Interviewer: The target is human BTB/POZ domain-containing protein 19 (BTBD19), with this sequence: MEPLGLVVHGKAEPFSAALRSLVNNPRYSDVCFVVGQERQEVFAHRCLLACRCNFFQRLLGTEPGPGVPSPVVLSTVPTEAFLAVLEFLYTNSVKLYRHSVLEVLTAAVEYGLEELRELCLQFVVKVLDVDLVCEALQVAVTFGLGQLQERCVAFIEAHSQEALRTRGFLELSAAALLPLLRSDKLCVDEAELVRAARSWARVGAAVLERPVAEVAAPVVKELRLALLAPAELSALEEQNRQEPLIPVEQIVEAWKCHALRRGDEARGAPCRRRRGTLPREHHRFLDLSFK

The starting binder is a nanobody: EVQLVESGGGLVQAGGSLRLFCAASGFTVSDDYMAWLRQAPGKRREWVAFIYSTGSFEYVDSVKDRFTISRDNAKNTVSLQMNSLKPEDTAIYFCAKRGYDWPSGSRRWDHWGQGTQVTVSS

Computed backbone of the complex, before any changes:
Amino acid sequence: MEPLGLVVHGKAEPFSAALRSLVNNPRYSDVCFVVGQERQEVFAHRCLLACRCNFFQRLLGTEPGPGVPSPVVLSTVPTEAFLAVLEFLYTNSVKLYRHSVLEVLTAAVEYGLEELRELCLQFVVKVLDVDLVCEALQVAVTFGLGQLQERCVAFIEAHSQEALRTRGFLELSAAALLPLLRSDKLCVDEAELVRAARSWARVGAAVLERPVAEVAAPVVKELRLALLAPAELSALEEQNRQEPLIPVEQIVEAWKCHALRRGDEARGAPCRRRRGTLPREHHRFLDLSFK
Amino acid sequence: EVQLVESGGGLVQAGGSLRLFCAASGFTVSDDYMAWLRQAPGKRREWVAFIYSTGSFEYVDSVKDRFTISRDNAKNTVSLQMNSLKPEDTAIYFCAKRGYDWPSGSRRWDHWGQGTQVTVSS
Repeated sequence: MEPLGLVVHGKAEPFSAALRSLVNNPRYSDVCFVVGQERQEVFAHRCLLACRCNFFQRLLGTEPGPGVPSPVVLSTVPTEAFLAVLEFLYTNSVKLYRHSVLEVLTAAVEYGLEELRELCLQFVVKVLDVDLVCEALQVAVTFGLGQLQERCVAFIEAHSQEALRTRGFLELSAAALLPLLRSDKLCVDEAELVRAARSWARVGAAVLERPVAEVAAPVVKELRLALLAPAELSALEEQNRQEPLIPVEQIVEAWKCHALRRGDEARGAPCRRRRGTLPREHHRFLDLSFK
Repeated sequence: EVQLVESGGGLVQAGGSLRLFCAASGFTVSDDYMAWLRQAPGKRREWVAFIYSTGSFEYVDSVKDRFTISRDNAKNTVSLQMNSLKPEDTAIYFCAKRGYDWPSGSRRWDHWGQGTQVTVSS
């Protein structure tokens, strides 16, 4: 019989608390980060970072020169998110909050922290609501997080009117807005969607110092103008004259649908109703497109 | 222009209460994401309470169940009711508005008040 060795375990919380006390603690630290736009100094311990994270192993393995180490600048990560990453690396745990979880998720993706990324994704899905969903969609599109993207789109489809009125909606990129505008499941009428798109484009125009029409150009083809009644199209033309949003050719095509009593079946999307499309008399003609 | 003015700070005994106010001008508080942050001596500025445009909210664990963020849309103000105050709550408290960083999605604060001092004695 072989001698029995026994693995014994101390209590996890006192061990974790001791390591947590080293987060951003200059005691025994051997690296200093300058983090975020505020350029906050954050002290850290190379052995903990390098053994837990290949990104930091590579980053900190580069010798800048002999003697006094230079601070490592991380200008794109907010300090709160960076400290959350450190806490996770030191203690294998971290408290997540709704207002900051997307920044922690972003850092986890950029630093290759697969487990933290999955934990953040689970938290985002658990706390997803009208206030968070558009910002979460933007992150999902930016980093190609397909499951999160699908969950956010489904949430917005179920809560369309509330979601379109949020600040997060106004902050979406064109790439993040496109999946929404392509959806037949939106519970919003096309007239309201046009107004939401104009509000979105105005915010982008102000931030980028560009014309509204230039900001809207990547997305306006997804607006289904053939669904609008003639009075609504006329009002849109007047608004477009005062503040251009939609190319005149697209409005002309919508008028052609009314005049010819035909939808554009070949393109599929421009005349297809959404879940929230309010009925109009001419809608009975949209399915008369032949072939 | 956006302006944020904090008030209501002061000296209070441990276990006591204070109510902070943030008067906003140049924007509507109900259309934006607002927060209270605090900075203790020798420490970084850190968030305390957050209120979303819908009125939902979030608190840091250390103040959960003791502090309440709210807003008064008619007065365009955000307030922070602070109960059961502890000496570790001693800090300068700032009201903040989240800025646009389109389309990056960054969630940072771009407008601040000058802050109001809260001192909790034992």

How does it sit on the target?

Designer: Every structure and effect here is predicted, and none rests on a binding measurement. Numbering is sequential along each chain, with no antibody scheme.

The binder's CDR2 lies against target Tyr97, Arg98, His99 and Asp131, helped by framework residues Trp47 and Phe50. CDR3 forms salt bridges with target Glu135 and rests Trp102 against a largely hydrophobic patch around target Val207 and Leu208.

Interviewer: In CDR3, Tyr100 lies against target Arg167, Glu171 and Val203. Does Y100E improve complementarity at the interface?

Designer: No, predicted binding worsens greatly, and the mutant has no reliable placement. A likely reason is that it gives up aromatic packing and brings a negative charge near target Glu171. The starting design stays as the baseline.

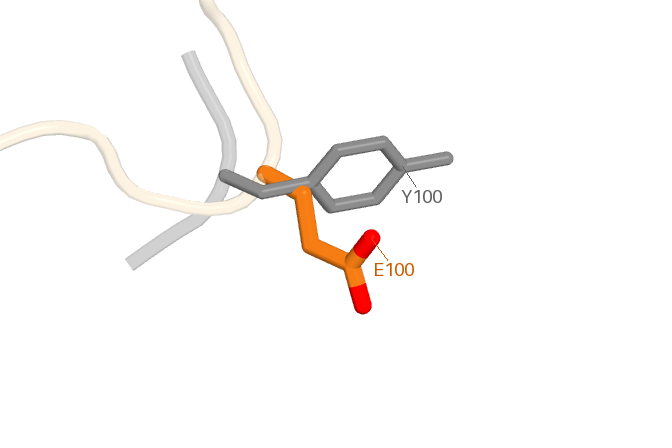
Y100E is shown with the old binder laid onto the new pose, the old side chain gray and the new one orange, and no target residue (otherwise blue) near enough to draw. The close-ups each come from a single predicted structure, whose polar contacts are dashed; only those that persist from model to model count as bonds in the text.

Interviewer: Arg108, also in CDR3, touches target Gln37 and hydrogen-bonds to it. How does binding shift, if at all, with R108N?

Designer: It hardly shifts in the prediction, so the baseline stands. Asn108 still touches Gln37 without the hydrogen bond, while binder Tyr33 gains a bond to target Glu135. Arginine itself seems dispensable here.

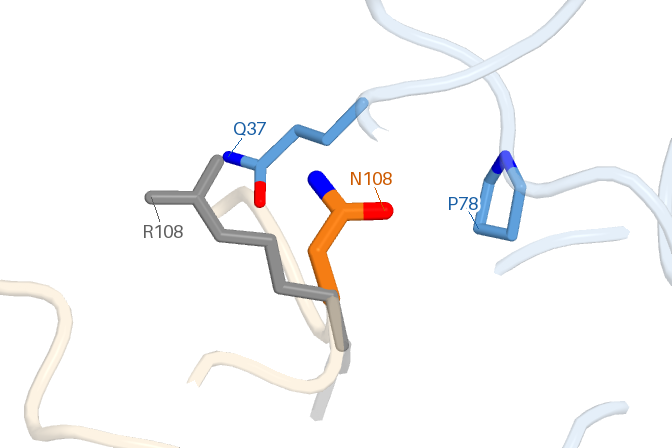
R108N is shown with target Gln37 and Pro78.

Interviewer: Tyr52 in CDR2 contacts target Arg98 and Asp131 and hydrogen-bonds to the backbone of His99. Is the Y52F mutant a poorer binder than the baseline?

Designer: Yes, it is predicted to be far poorer, with no dependable binding position, so Tyr52 stays. Phenylalanine lacks only the hydroxyl, which suggests that this group's bond to the target backbone helps anchor CDR2.

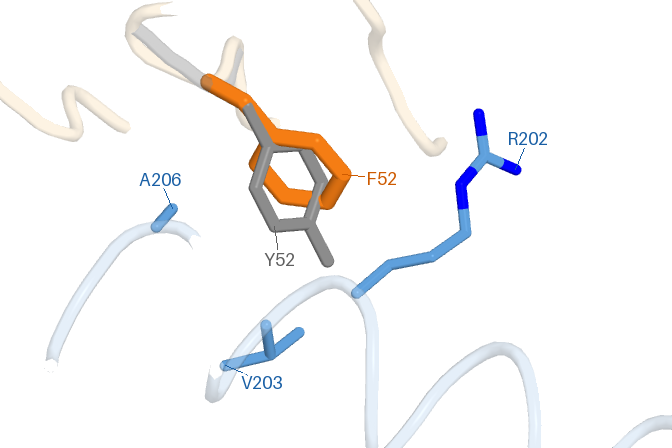
Y52F is shown with target Arg202, Val203 and Ala206, the old binder overlaid on the new pose.

Interviewer: Ser56 in CDR2 hydrogen-bonds to target Arg98 and Asp131, and binder Tyr100 still meets target Arg167, Glu171 and Val203. What happens if we go with S56T/Y100K?

Designer: Computed binding gets much weaker, no convincing complex emerges, and neither replacement is kept. Their effects can't be separated, although the result with Y100E makes loss of the aromatic ring a plausible contributor.

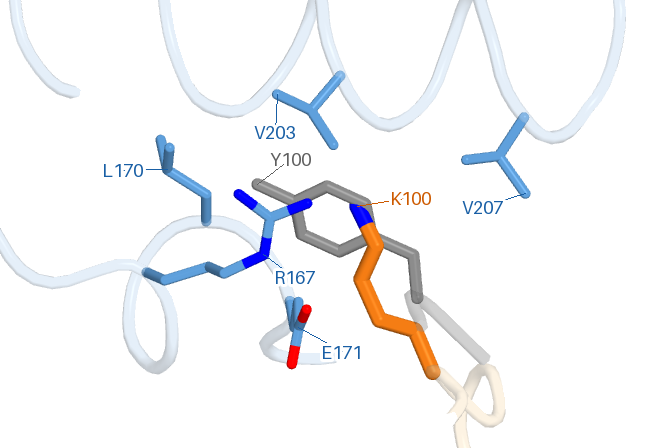
Y100K is shown with target Arg167, Leu170, Glu171, Val203 and Val207.

Interviewer: Back at binder Arg108, with its packing and hydrogen bond to target Gln37, does R108H improve the fit?

Designer: Yes, predicted binding improves, and this becomes the baseline. His108 makes the same kinds of contact with Gln37, so the contacts don't explain the gain. Its more compact side chain may simply cost less to hold in place.

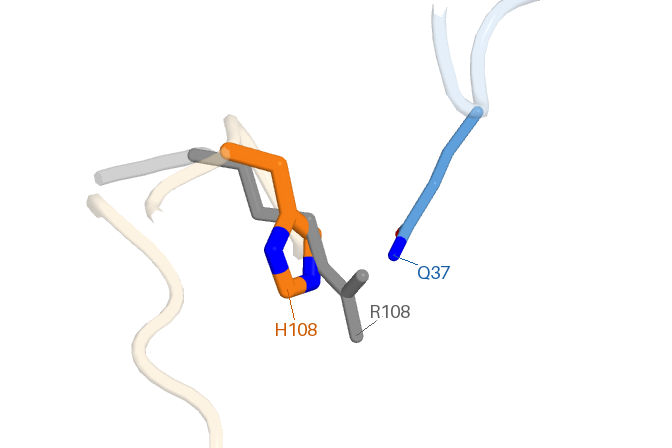
R108H is shown beside target Gln37.

Interviewer: Trp109 in CDR3 only grazes target Glu38. Can you tell me how binding shifts with W109K?

Designer: It shifts sharply downward in the prediction, leaving the binder's position uncertain, so the baseline is unchanged. With so little target contact to lose, I infer that the ring supports the shape of CDR3 in a way that flexible, charged lysine cannot.

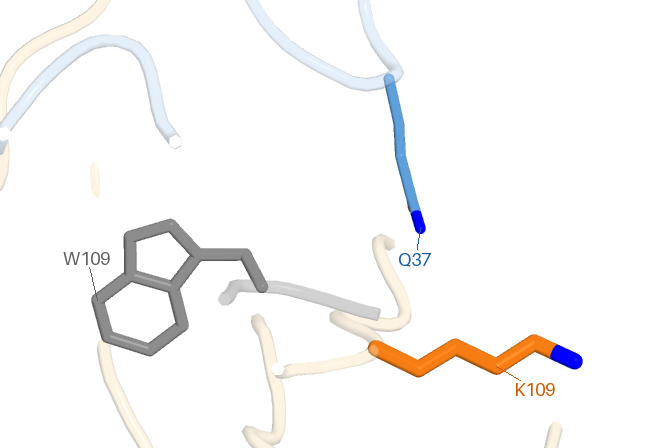
W109K is shown with target Gln37, the old binder superimposed on the new pose.

Interviewer: Take that same Trp109, just brushing target Glu38. Is the W109Y mutant a poorer binder than the baseline?

Designer: No, it is a better binder as modelled, and it is carried forward. Tyr109 makes only glancing contact with target His99. Elsewhere, the backbone of binder Arg98 gains a hydrogen bond to target Arg167, and binder Trp47 loses one to target Glu80. This fits a structural role for an aromatic residue, with tyrosine perhaps seating the loop better.

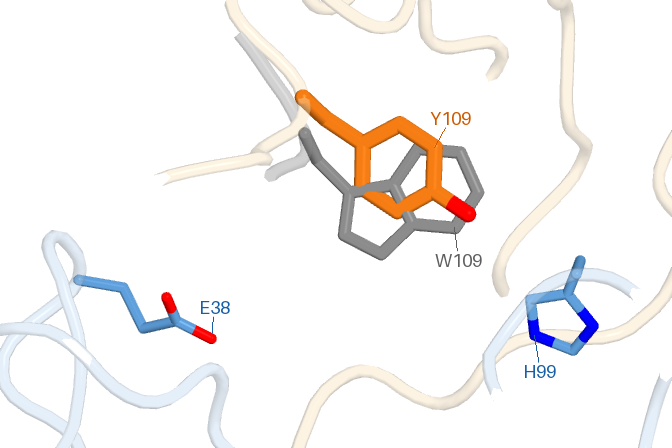
W109Y is shown with target Glu38 and His99.

Interviewer: Ser106 in CDR3 has no consistent contact with the target. What happens to binding with S106Y?

Designer: It is predicted to improve, and Tyr106 joins the baseline. The ring lies against target Thr76, Val77, Pro78, Glu103, Thr106 and Glu110, and the residue hydrogen-bonds to Glu110. Tyrosine probably covers a surface that serine is too short to reach, and it suits that mix of polar and nonpolar groups. An unfavorable approach between binder Lys97 and target Arg167 also disappears.

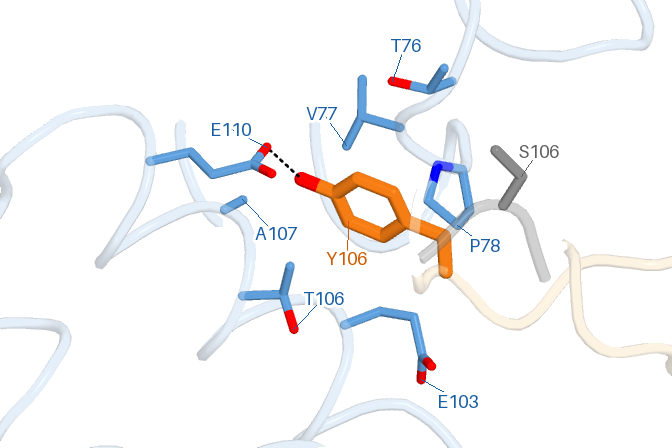
S106Y is shown with target Thr76, Val77, Pro78, Glu103, Thr106, Ala107 and Glu110.

Interviewer: Thr54 in CDR2 rests against target Asp131 and hydrogen-bonds to it. Does T54S improve complementarity?

Designer: No, predicted binding probably worsens, and the baseline holds. Ser54 bonds to Asp131 through both side chain and backbone but loses the packing. Contacts elsewhere change in both directions, so there is no clear explanation.

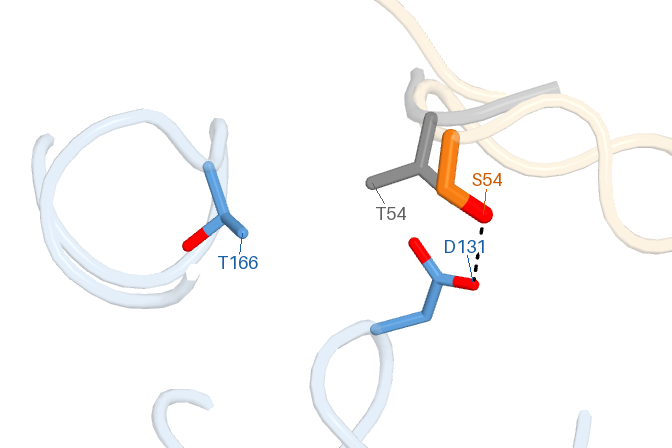
T54S is shown with target Asp131 and Thr166.

Interviewer: Glu58 in CDR2 lies along target Tyr97 and Arg98, bonding to the backbone of Arg98 and His99 and to the His99 side chain. How does binding shift, if at all, with E58T?

Designer: Computed binding shifts far downward, so Glu58 stays. Thr58 manages only a hydrogen bond to target Arg98. Threonine presumably lacks the reach and the carboxylate needed to accept hydrogen bonds along this loop.

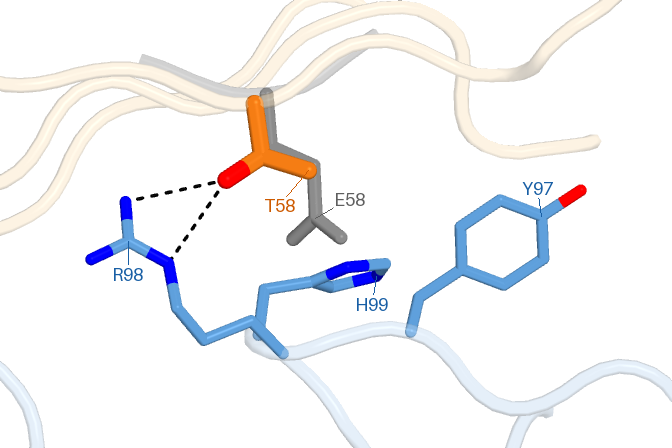
E58T is shown with target Tyr97, Arg98 and His99.

Interviewer: Binder Thr54 still has its packing and hydrogen bond with target Asp131. Is the T54G mutant a poorer binder than the baseline?

Designer: No, it is predicted to be slightly better, and it becomes the baseline. Gly54 bonds to Asp131 through its backbone, as binder Ser56 now does too. Binder Tyr52 and Ser53 gain bonds to the target backbone at Arg98 and Arg167, respectively. Since serine doesn't seem to help, the benefit may come from glycine's backbone freedom more than from smaller size.

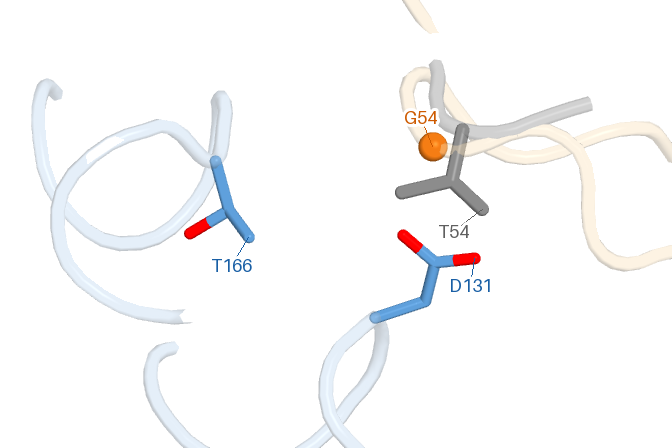
T54G is shown with target Asp131 and Thr166.

Interviewer: Binder Ser56 now bonds to target Arg98 and Asp131, with that extra backbone bond to Asp131. What happens if we go with S56R?

Designer: Modelled binding gets weaker, so serine is retained. Arg56 keeps the backbone bond and forms salt bridges with target Asp129 and Asp131, but loses the bond to target Arg98. The bridges may not repay the cost of putting a bulky positive group near that arginine.

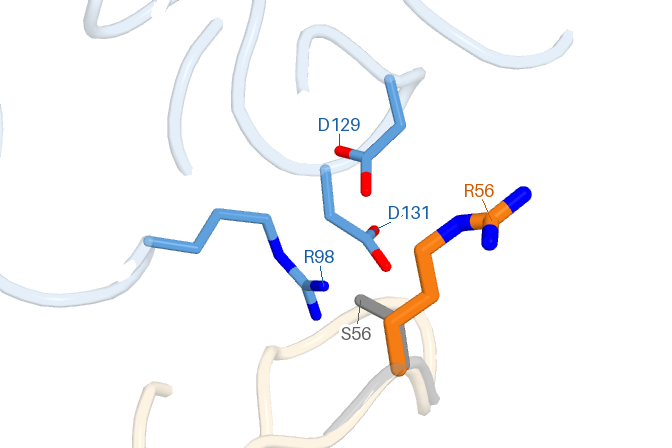
S56R is shown with target Arg98, Asp129 and Asp131.

Interviewer: Binder Phe50, at the start of CDR2, sits against target His99. Does F50H make the surfaces more complementary?

Designer: No, predicted binding is far worse, and Phe50 stays. His50 still touches His99, so that contact alone doesn't explain the drop. However, binder Tyr52 loses its bond to the backbone of target Arg98, and binder Arg107 loses its salt bridge with target Glu103. A more polar ring may unsettle the surrounding interface.

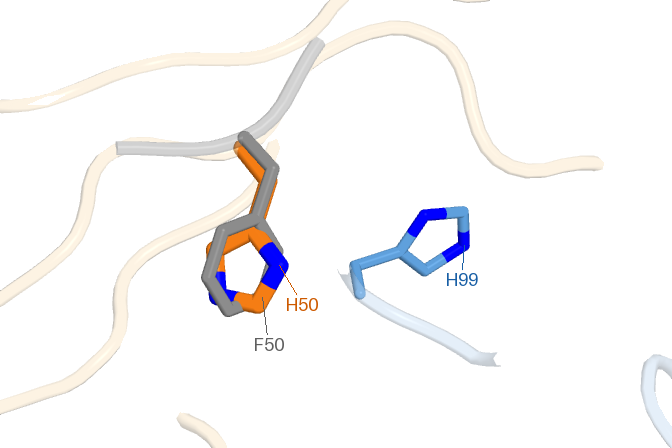
F50H is shown beside target His99.

Interviewer: Trp102 in CDR3 leans on target Glu171, Val207 and Leu208. Which way does binding shift, if at all, with W102D?

Designer: It shifts steeply downward in the prediction, with no trustworthy docking arrangement, so the replacement is dropped. Aspartate probably leaves the hydrophobic patch uncovered while repelling Glu171.

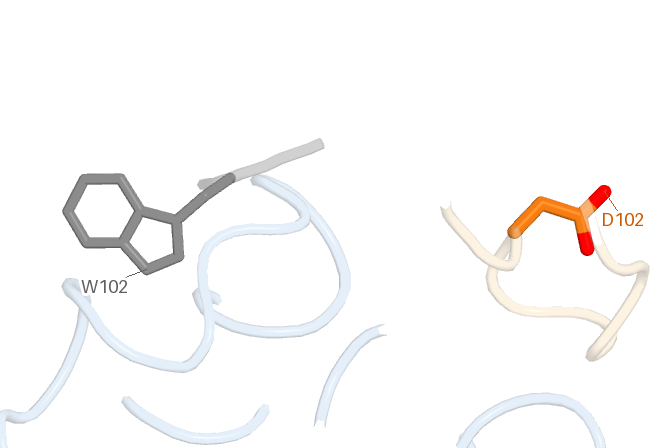
W102D is shown with the old binder laid onto the new pose and no target residue near enough to draw.

Interviewer: Which design ranks best overall?

Designer: The one carrying T54G/S106Y/R108H/W109Y, which is predicted to bind far better than the start and has a confidently modelled interface. Its sequence is: EVQLVESGGGLVQAGGSLRLFCAASGFTVSDDYMAWLRQAPGKRREWVAFIYSGGSFEYVDSVKDRFTISRDNAKNTVSLQMNSLKPEDTAIYFCAKRGYDWPSGYRHYDHWGQGTQVTVSS

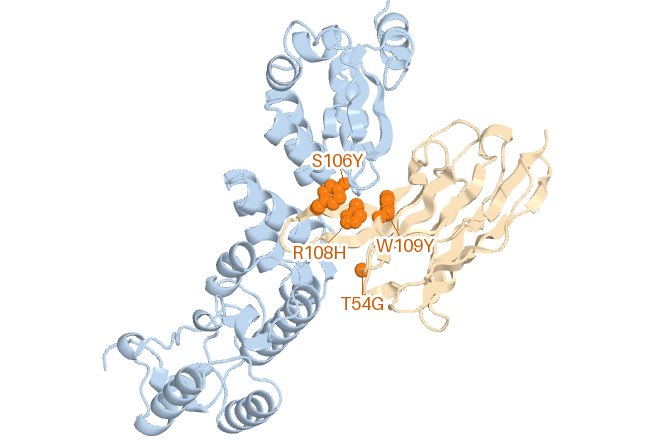
The whole final complex is shown with the target pale blue, the binder pale orange and the side chains that differ from the start as orange spheres.

Interviewer: What does this target want from a binder?

Designer: The predictions favor a CDR2 closely matched to the target loop from Tyr97 to His99. That means a nonpolar ring at binder position 50, tyrosine with its hydroxyl at 52, and glutamate's long reach at 58. Beside target Asp131, they favor serine at 56 and, slightly, glycine at 54.

In CDR3, they favor aromatic side chains: Tyr100 against target Glu171, Trp102 on target Val207 and Leu208, and Tyr106 over target Thr76 to Pro78. Histidine does best of the residues compared at binder position 108, as does tyrosine at 109, where it probably supports the loop.

They argue against trading the rings at 100, 102 or 109 for charged side chains, shortening Glu58, removing the Tyr52 hydroxyl or putting histidine at 50. They also disfavor arginine at 56, where new salt bridges still come with weaker predicted binding.